Sequence changes in an antibody Fv designed against the PLK4 cryptic POLO box 1 domain

The starting design was an antibody Fv modelled against the cryptic POLO box 1 (CPB1) domain of human serine/threonine-protein kinase PLK4, where it lay across a helix and the neighbouring strands and loop.

Target sequence: TLRSITSPLVAHRLKPIRQKTKKAVVSILDSEEVCVELVKEYASQEYVKEVLQISSDGNTITIYYPNGGRGFPLADRPPSPTDNISRYSFDNLPEKYWRKYQYASRFVQLVRSK

Starting design: VH: EVQLVQSGAEVKKPGSSVKVSCKASGGLSRMSAISWVRQAPGQGLEWMGGINLYNGKRNYAQKFQGRVTITADESTSTAYMELSSLRSEDTAVYYCARSEVLDFYLDIWGQGTLVTVSS VL: NFMLTQPHSVSESPGKTVTISCTRSSGNFGIDGAYWYQQRPGSAPTTVIYRGDERPSGVPDRFSGSIDSSSNSASLTISGLKTEDEADYYCQSVDFSRNIRVFGGGTKLTVL

Predicted structure:
Amino acid sequence: TLRSITSPLVAHRLKPIRQKTKKAVVSILDSEEVCVELVKEYASQEYVKEVLQISSDGNTITIYYPNGGRGFPLADRPPSPTDNISRYSFDNLPEKYWRKYQYASRFVQLVRSK
Amino acid sequence: EVQLVQSGAEVKKPGSSVKVSCKASGGLSRMSAISWVRQAPGQGLEWMGGINLYNGKRNYAQKFQGRVTITADESTSTAYMELSSLRSEDTAVYYCARSEVLDFYLDIWGQGTLVTVSS
Amino acid sequence: NFMLTQPHSVSESPGKTVTISCTRSSGNFGIDGAYWYQQRPGSAPTTVIYRGDERPSGVPDRFSGSIDSSSNSASLTISGLKTEDEADYYCQSVDFSRNIRVFGGGTKLTVL
Repeated sequence: TLRSITSPLVAHRLKPIRQKTKKAVVSILDSEEVCVELVKEYASQEYVKEVLQISSDGNTITIYYPNGGRGFPLADRPPSPTDNISRYSFDNLPEKYWRKYQYASRFVQLVRSK
Repeated sequence: EVQLVQSGAEVKKPGSSVKVSCKASGGLSRMSAISWVRQAPGQGLEWMGGINLYNGKRNYAQKFQGRVTITADESTSTAYMELSSLRSEDTAVYYCARSEVLDFYLDIWGQGTLVTVSS
Repeated sequence: NFMLTQPHSVSESPGKTVTISCTRSSGNFGIDGAYWYQQRPGSAPTTVIYRGDERPSGVPDRFSGSIDSSSNSASLTISGLKTEDEADYYCQSVDFSRNIRVFGGGTKLTVL
């Protein structure tokens, strides 16, 4: 099966930014890390259900599920990591996260295009 | 909820131009893109081009390169498509549609604008 | 550039299952994704599947999508066919590097 992501994203020297999309909040942090907060609406309130935090060189991916997977209310910054986190290298990122990583990569490309 | 409302039907002569508007009644996020898709009578959907509202970049299908101009006015949340050098085969319903800039599906469609090109 | 090929028409009886195929001539459906739109007569299109297998809110569970990387094809499957499913169905893919969208020729679904 061909991998949907072929090279790591590079977020070096990009200024911090936080953008809401329909399904997510994408951001570049002060640390130059890239963050994707996956959002679901429940009872007219948006909750962050899953977070992917990607190093500025794109090679380290940290994944966590706020509040034991029940979600954390959407705020002006990503929820703090909890105990149950997973960390992967780019080369060993499980297939279920490839599209989410690609989403982050597209965001970095979009920010650089401006 | 966002709705895309297009300008009314037009009848044009060959060789002229048409400019169709597409207003987003609930506003448009800068993380949006607007595409223009046409459908000739009895035919399928044909993508003409689009504009990325984040960076202003326009992209056109090769078939329409040189004849189509797509623009947007952020202050009025309105996108425009202008097609020049009209021919009878340009008779079609013209749709605008919105997508996220990071995800390419067209989730909201305008009602369509019939443009008839006849002498 | 690439083309998307769909059958011109398909038909099936109410309650049954139909699959509409879409084959991409070059590039990789799995990387660029597949999108499906339904158009009833006289109406604007609506989205039924995005990213190959996801459904927008309000689209019934009986609509599903898949991508087969080995044949470079996408499929829309509609189970439990209803007469209101009779419509034209279009697949779409994207060349992400060029920000170009391509539609297939469309498939007319008849529910008999």

All structures and binding effects described here came from computation, not from experiment. Binder residues carry the prefix H: (heavy chain) or L: (light chain), and target residues have none. Numbering is sequential along each chain and follows no antibody scheme.

At the start, H:Leu102 in CDR-H3 nestled among Val26, Tyr103, Arg106, Phe107 and Leu110, while H:Met31, H:Tyr54 and H:Val101 also met Leu110. Salt bridges joined H:Asp107 to Lys22, L:Glu54 to Lys23 and L:Asp53 to Arg99. In CDR-L1, L:Ile31 rested on Ser4 and hydrogen-bonded through its backbone to Gln102.

In trial 1, in the presence of L:p.Asn28Ser + L:p.Ile31Lys, predicted binding appeared unaffected. Both residues at L:28 only grazed Leu2. L:Lys31 exchanged the Ser4 and Gln102 contacts for a salt bridge to Glu95, but lay against the similarly charged Arg99, so attraction and repulsion may have cancelled. The starting design remained the current lead.

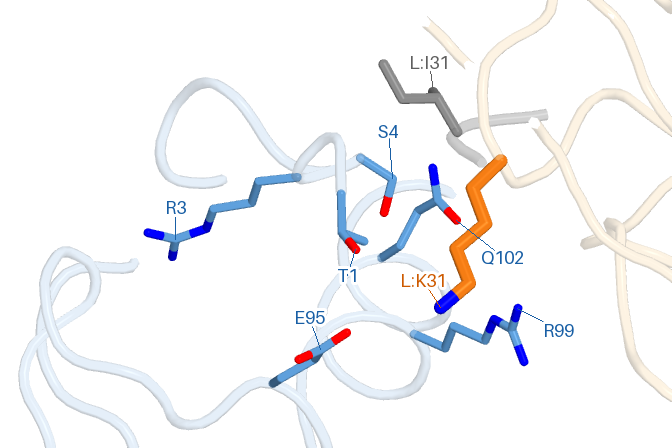
L:p.Ile31Lys near Ser4, Glu95, Arg99 and Gln102, with the old side chain gray, the new one orange and target residues blue. Dashes in these pictures mark polar contacts in a single prediction; a bond that most other predictions lack is treated as absent in the text.

In trial 2, with H:p.Arg30Asn + H:p.Asn55Ser + L:p.Ile31Asn + L:p.Arg51Asp applied, binding was predicted to be maintained. H:Asn30 removed a positive charge near Lys114, L:Asp51 paired with Lys23, and L:Asn31 hydrogen-bonded to the backbone of Leu2 and Arg3. Hydrogen bonds from H:55 to Ser113 and from L:Tyr50 to Lys23 were lost, perhaps offsetting these gains. The changes were not kept.

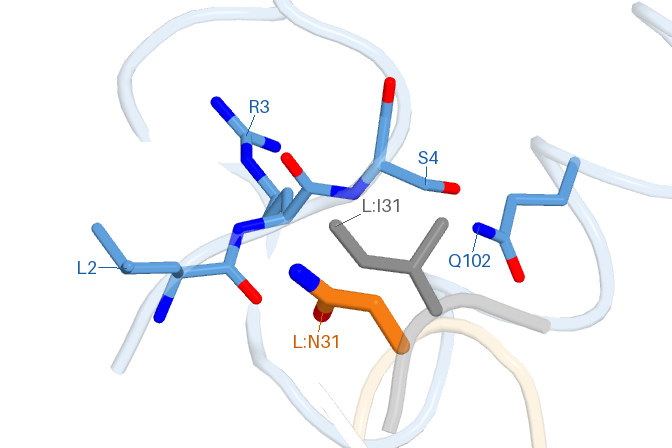
L:p.Ile31Asn with Leu2, Arg3, Ser4 and Gln102.

In the L:p.Gly30Leu + L:p.Asn99Arg variant of trial 3, the modelled bond with the target was slightly stronger than in the current lead. L:Gly30 had scarcely reached Ser4, whereas leucine packed against Glu95 and Trp98. Neither residue at L:99, in CDR-L3, made a lasting contact. The added CDR-L1 packing was the likelier cause, although the changes were not separated. Both were carried forward.

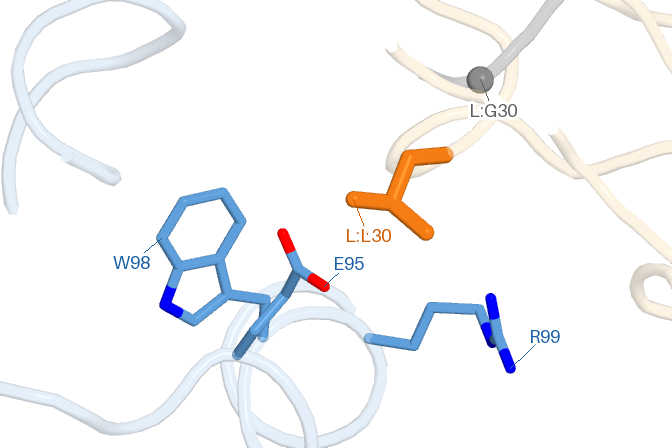
L:p.Gly30Leu with Glu95, Trp98 and Arg99 of the target.

In trial 4, in the presence of H:p.Tyr54Phe + L:p.Leu30Trp, computed binding appeared slightly enhanced. In CDR-H2, phenylalanine kept the tyrosine's contacts with Leu110 and Lys114 and added Ile17, Gln19 and Val111, suggesting that this largely nonpolar patch suited a ring without a hydroxyl. L:Trp30 left Glu95 to spread over Ile5, Trp98 and Arg99, and its backbone hydrogen-bonded to Arg99. Either ring could have supplied the gain, and both entered the current lead.

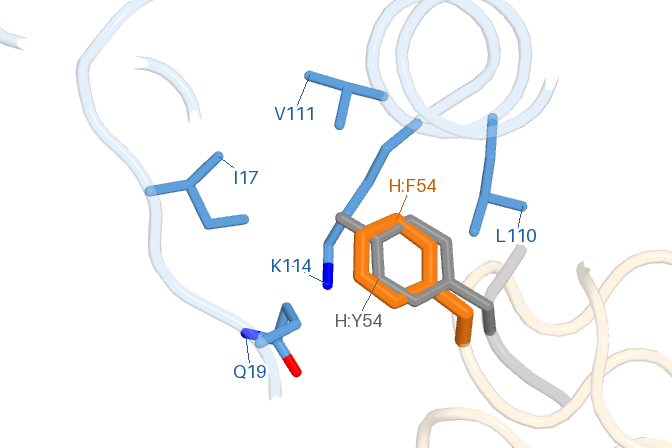
H:p.Tyr54Phe with Ile17, Gln19, Leu110, Val111 and Lys114.

In trial 5, with H:p.Lys57Arg + L:p.Ile31Leu applied, predicted binding was maintained. Arginine reproduced the lysine's hydrogen bond from CDR-H2 to the Ser113 backbone. L:Ile31 by now lay on Ile5, with backbone hydrogen bonds to Gln102 and Arg106, and leucine did the same. Neither conservative change was retained.

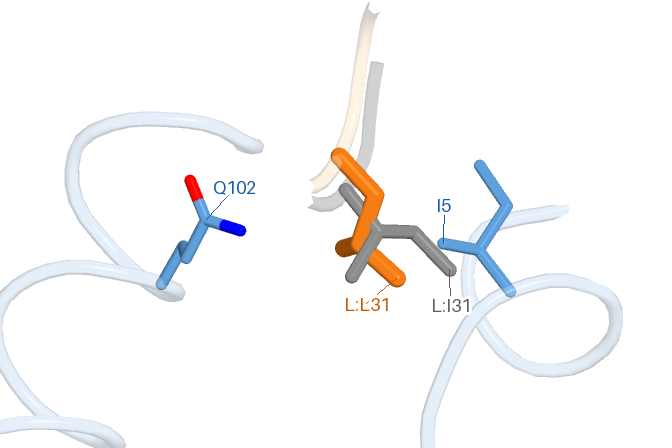
L:p.Ile31Leu with Ile5 and Gln102.

In the H:p.Phe54Leu + H:p.Glu100Asp + H:p.Tyr105Glu + L:p.Ile31Leu variant of trial 6, the predicted bond was weaker than in the current lead. H:Leu54 no longer reached Ile17, Gln19 or Val111. H:Asp100 kept only the hydrogen bond to the Lys22 backbone, and L:Leu31 and H:Leu102 lacked the earlier backbone hydrogen bonds. A new salt bridge from H:Glu105 to Lys22 evidently did not compensate. Reduced coverage at H:54 was one plausible cause, and the set was discarded.

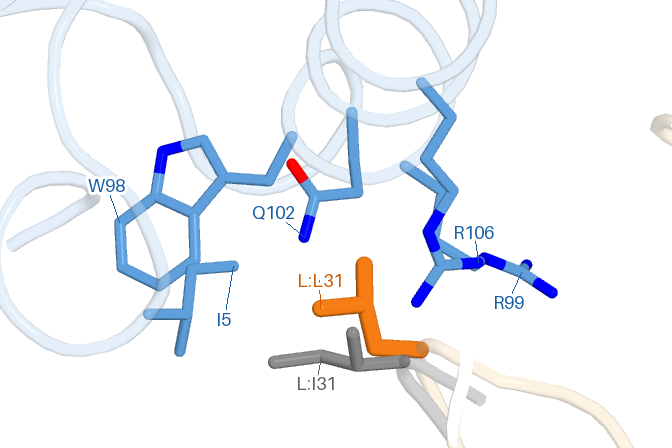
L:p.Ile31Leu with Ile5, Trp98, Arg99, Gln102 and Arg106, the old binder superimposed on the new pose.

In trial 7, in the presence of H:p.Phe54Trp + L:p.Trp30Tyr + L:p.Ile31His + L:p.Asp53Tyr, modelled binding appeared diminished. H:Trp54 gained a hydrogen bond to the Leu110 backbone but lost Val111. L:Tyr30 turned to Glu95, giving up the packing on Ile5, Trp98 and Arg99. L:His31 left Ile5 and hydrogen-bonded to Ser4 and Gln102, while L:Tyr53 merely brushed Arg99. The new polar contacts seemed a poor exchange for nonpolar packing, and the current lead stood.

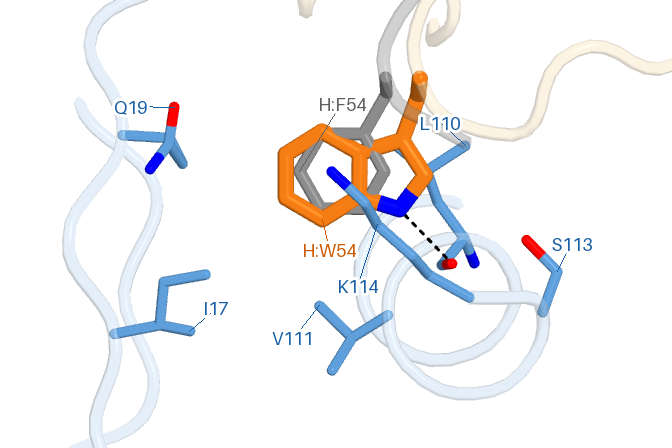
H:p.Phe54Trp with Ile17, Gln19, Leu110, Val111 and Lys114.

In trial 8, with H:p.Glu100Asp + L:p.Ile31Lys applied, binding was expected to be maintained. The shorter acid in CDR-H3 released Lys22 and settled on Thr21 and Tyr103, keeping the hydrogen bond to Tyr103. L:Lys31 preserved the Ile5 contact, presumably through its aliphatic stem, and its backbone bonded to Arg99 in place of Arg106. The pair was not adopted.

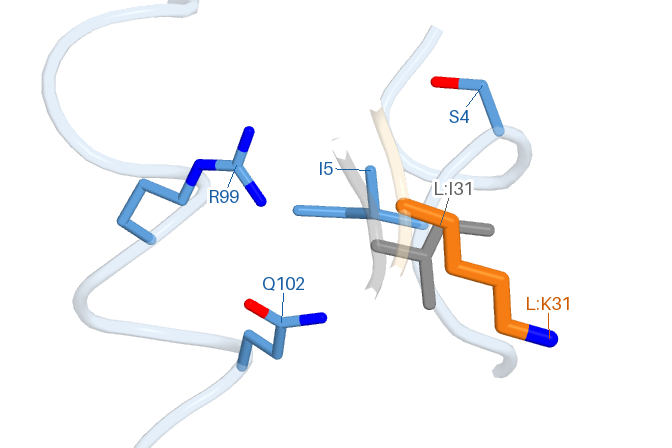
L:p.Ile31Lys with Ser4, Ile5, Arg99 and Gln102.

In the H:p.Val101Ala + L:p.Ile31Lys variant of trial 9, the computed bond was about as strong as in the current lead. Alanine all but lost the valine's contact with Leu110, although H:Asn55 now packed there and may have compensated. L:Lys31 again held Ile5 and Gln102. The current lead was unchanged.

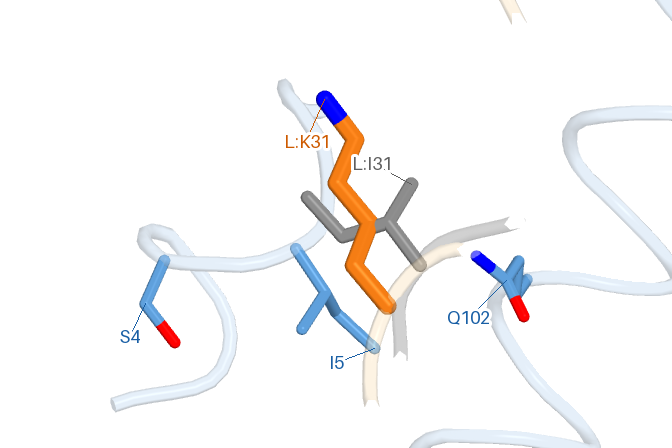
L:p.Ile31Lys with Ser4, Ile5 and Gln102.

In trial 10, in the presence of H:p.Glu100Asp + L:p.Trp30Leu, predicted binding appeared slightly diminished. H:Asp100 kept Tyr103 but not Lys22, and L:Leu30 retained only Ile5 of the tryptophan's partners. Because the aspartate had been tolerated in trial 8, loss of the broad indole surface was the more probable cause. Both changes were dropped.

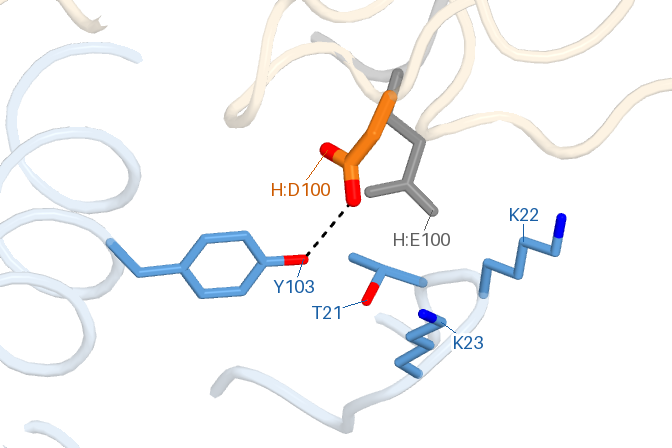
H:p.Glu100Asp with Thr21, Lys22, Lys23 and Tyr103.

In trial 11, with H:p.Glu100Asp + H:p.Tyr105Leu + L:p.Ile31Lys + L:p.Val94Gly applied, binding was predicted to be enhanced. H:Asp100 again moved from Lys22 onto Thr21 and Tyr103, and L:Lys31 kept Ile5 and Gln102. H:Leu105 gave up a marginal contact with Lys22, and L:94 in CDR-L3 had no stable contact before or after. Comparison with trial 8 pointed to H:Leu105, L:Gly94 or their interplay with the other changes. The contacts did not explain the gain, though altered loop conformation was a possibility. All four changes were carried forward.

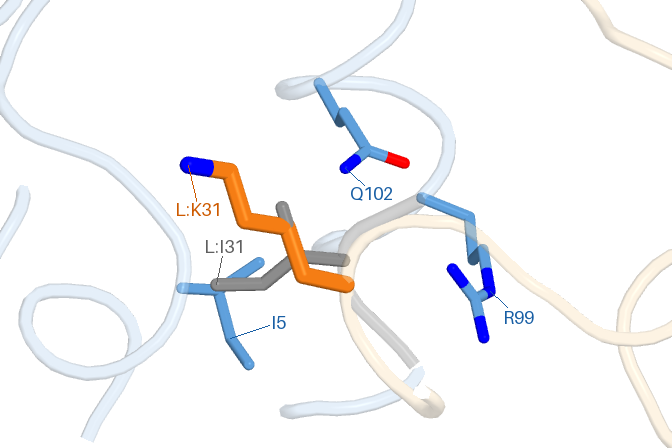
L:p.Ile31Lys with Ile5, Arg99 and Gln102.

In the H:p.Lys57Ser + H:p.Phe104Trp variant of trial 12, the modelled bond was slightly weaker than in the current lead. Serine, probably too short, lost the lysine's hydrogen bond to the Ser113 backbone, while either ring at H:104 only skimmed Arg106. The missing bond may have accounted for the decline, and the variant was set aside.

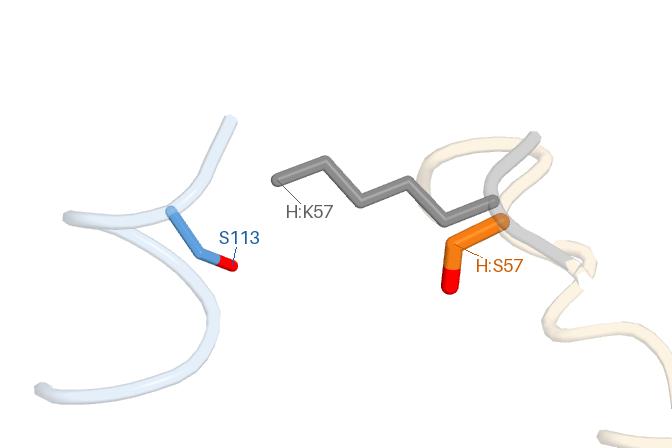
H:p.Lys57Ser with Ser113.

In trial 13, in the presence of L:p.Lys31Leu + L:p.Phe96Trp, computed binding appeared unaffected. L:Leu31 kept Ile5 and Gln102 and added a backbone hydrogen bond to Arg106. L:Trp96 stayed on Arg106 and replaced packing against Gln109 with a hydrogen bond. Elsewhere, H:Lys57 lost its bond to Ser113. These exchanges apparently balanced, and neither change was kept.

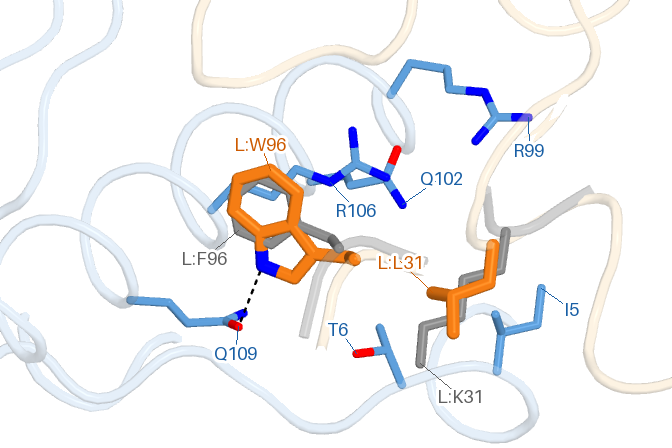
L:p.Lys31Leu + L:p.Phe96Trp with Ile5, Gln102, Arg106 and Gln109.

In trial 14, with H:p.Asp100Leu + H:p.Asp103Gln applied, predicted binding was greatly reduced. H:Asp100 had engaged Thr21 and Tyr103, and H:Asp103 had lightly touched Arg106. The variant could not be placed reliably on the target, so its contacts were unknown. Removing two acids near Lys22, Lys23 and Arg106 may have cost electrostatic attraction or disturbed CDR-H3. The changes were rejected.

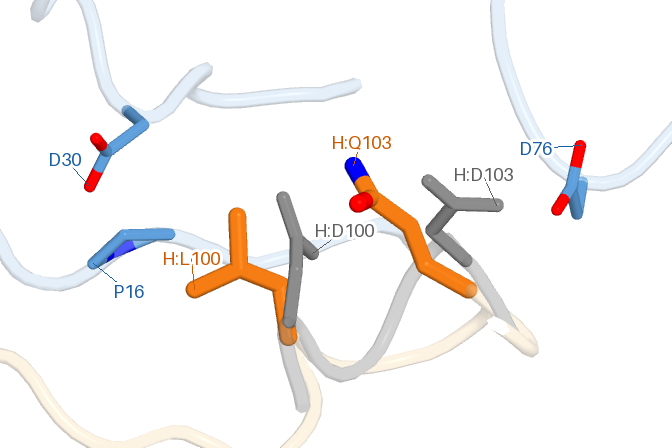
H:p.Asp100Leu + H:p.Asp103Gln with target Pro16, Asp30 and Asp76, the old binder superimposed on the new pose.

The best design overall came from trial 11. It had a confidently modelled interface and was predicted to be far better than the start. It carried H:p.Tyr54Phe + H:p.Glu100Asp + H:p.Tyr105Leu + L:p.Gly30Trp + L:p.Ile31Lys + L:p.Val94Gly + L:p.Asn99Arg.

Final design: VH: EVQLVQSGAEVKKPGSSVKVSCKASGGLSRMSAISWVRQAPGQGLEWMGGINLFNGKRNYAQKFQGRVTITADESTSTAYMELSSLRSEDTAVYYCARSDVLDFLLDIWGQGTLVTVSS VL: NFMLTQPHSVSESPGKTVTISCTRSSGNFWKDGAYWYQQRPGSAPTTVIYRGDERPSGVPDRFSGSIDSSSNSASLTISGLKTEDEADYYCQSGDFSRRIRVFGGGTKLTVL

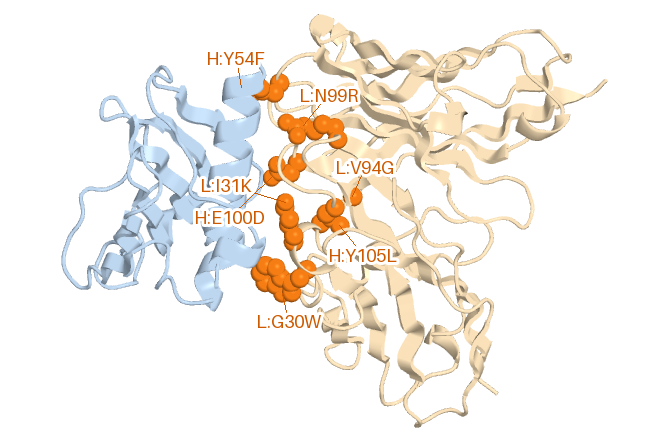
The final complex, with the target pale blue, the binder pale orange and side chains differing from the start as orange spheres.

Taken together, the predictions favored nonpolar anchors along the target helix: H:Leu102, never varied, at the centre, phenylalanine at H:54 against Ile17, Leu110 and Val111, and tryptophan at L:30 over Ile5, Trp98 and Arg99. Around these, they favored an acidic CDR-H3 near the target's basic residues, a long hydrogen-bond donor at H:57 and the combination containing H:Leu105 and L:Gly94. Position L:31, which bonded through its backbone, accepted isoleucine, leucine or lysine. With the caveat that changes were made in groups, the predictions argued against replacing the rings at H:54 and L:30, trading their packing for polar contacts, shortening H:57 and, above all, removing the acids at H:100 and H:103 together.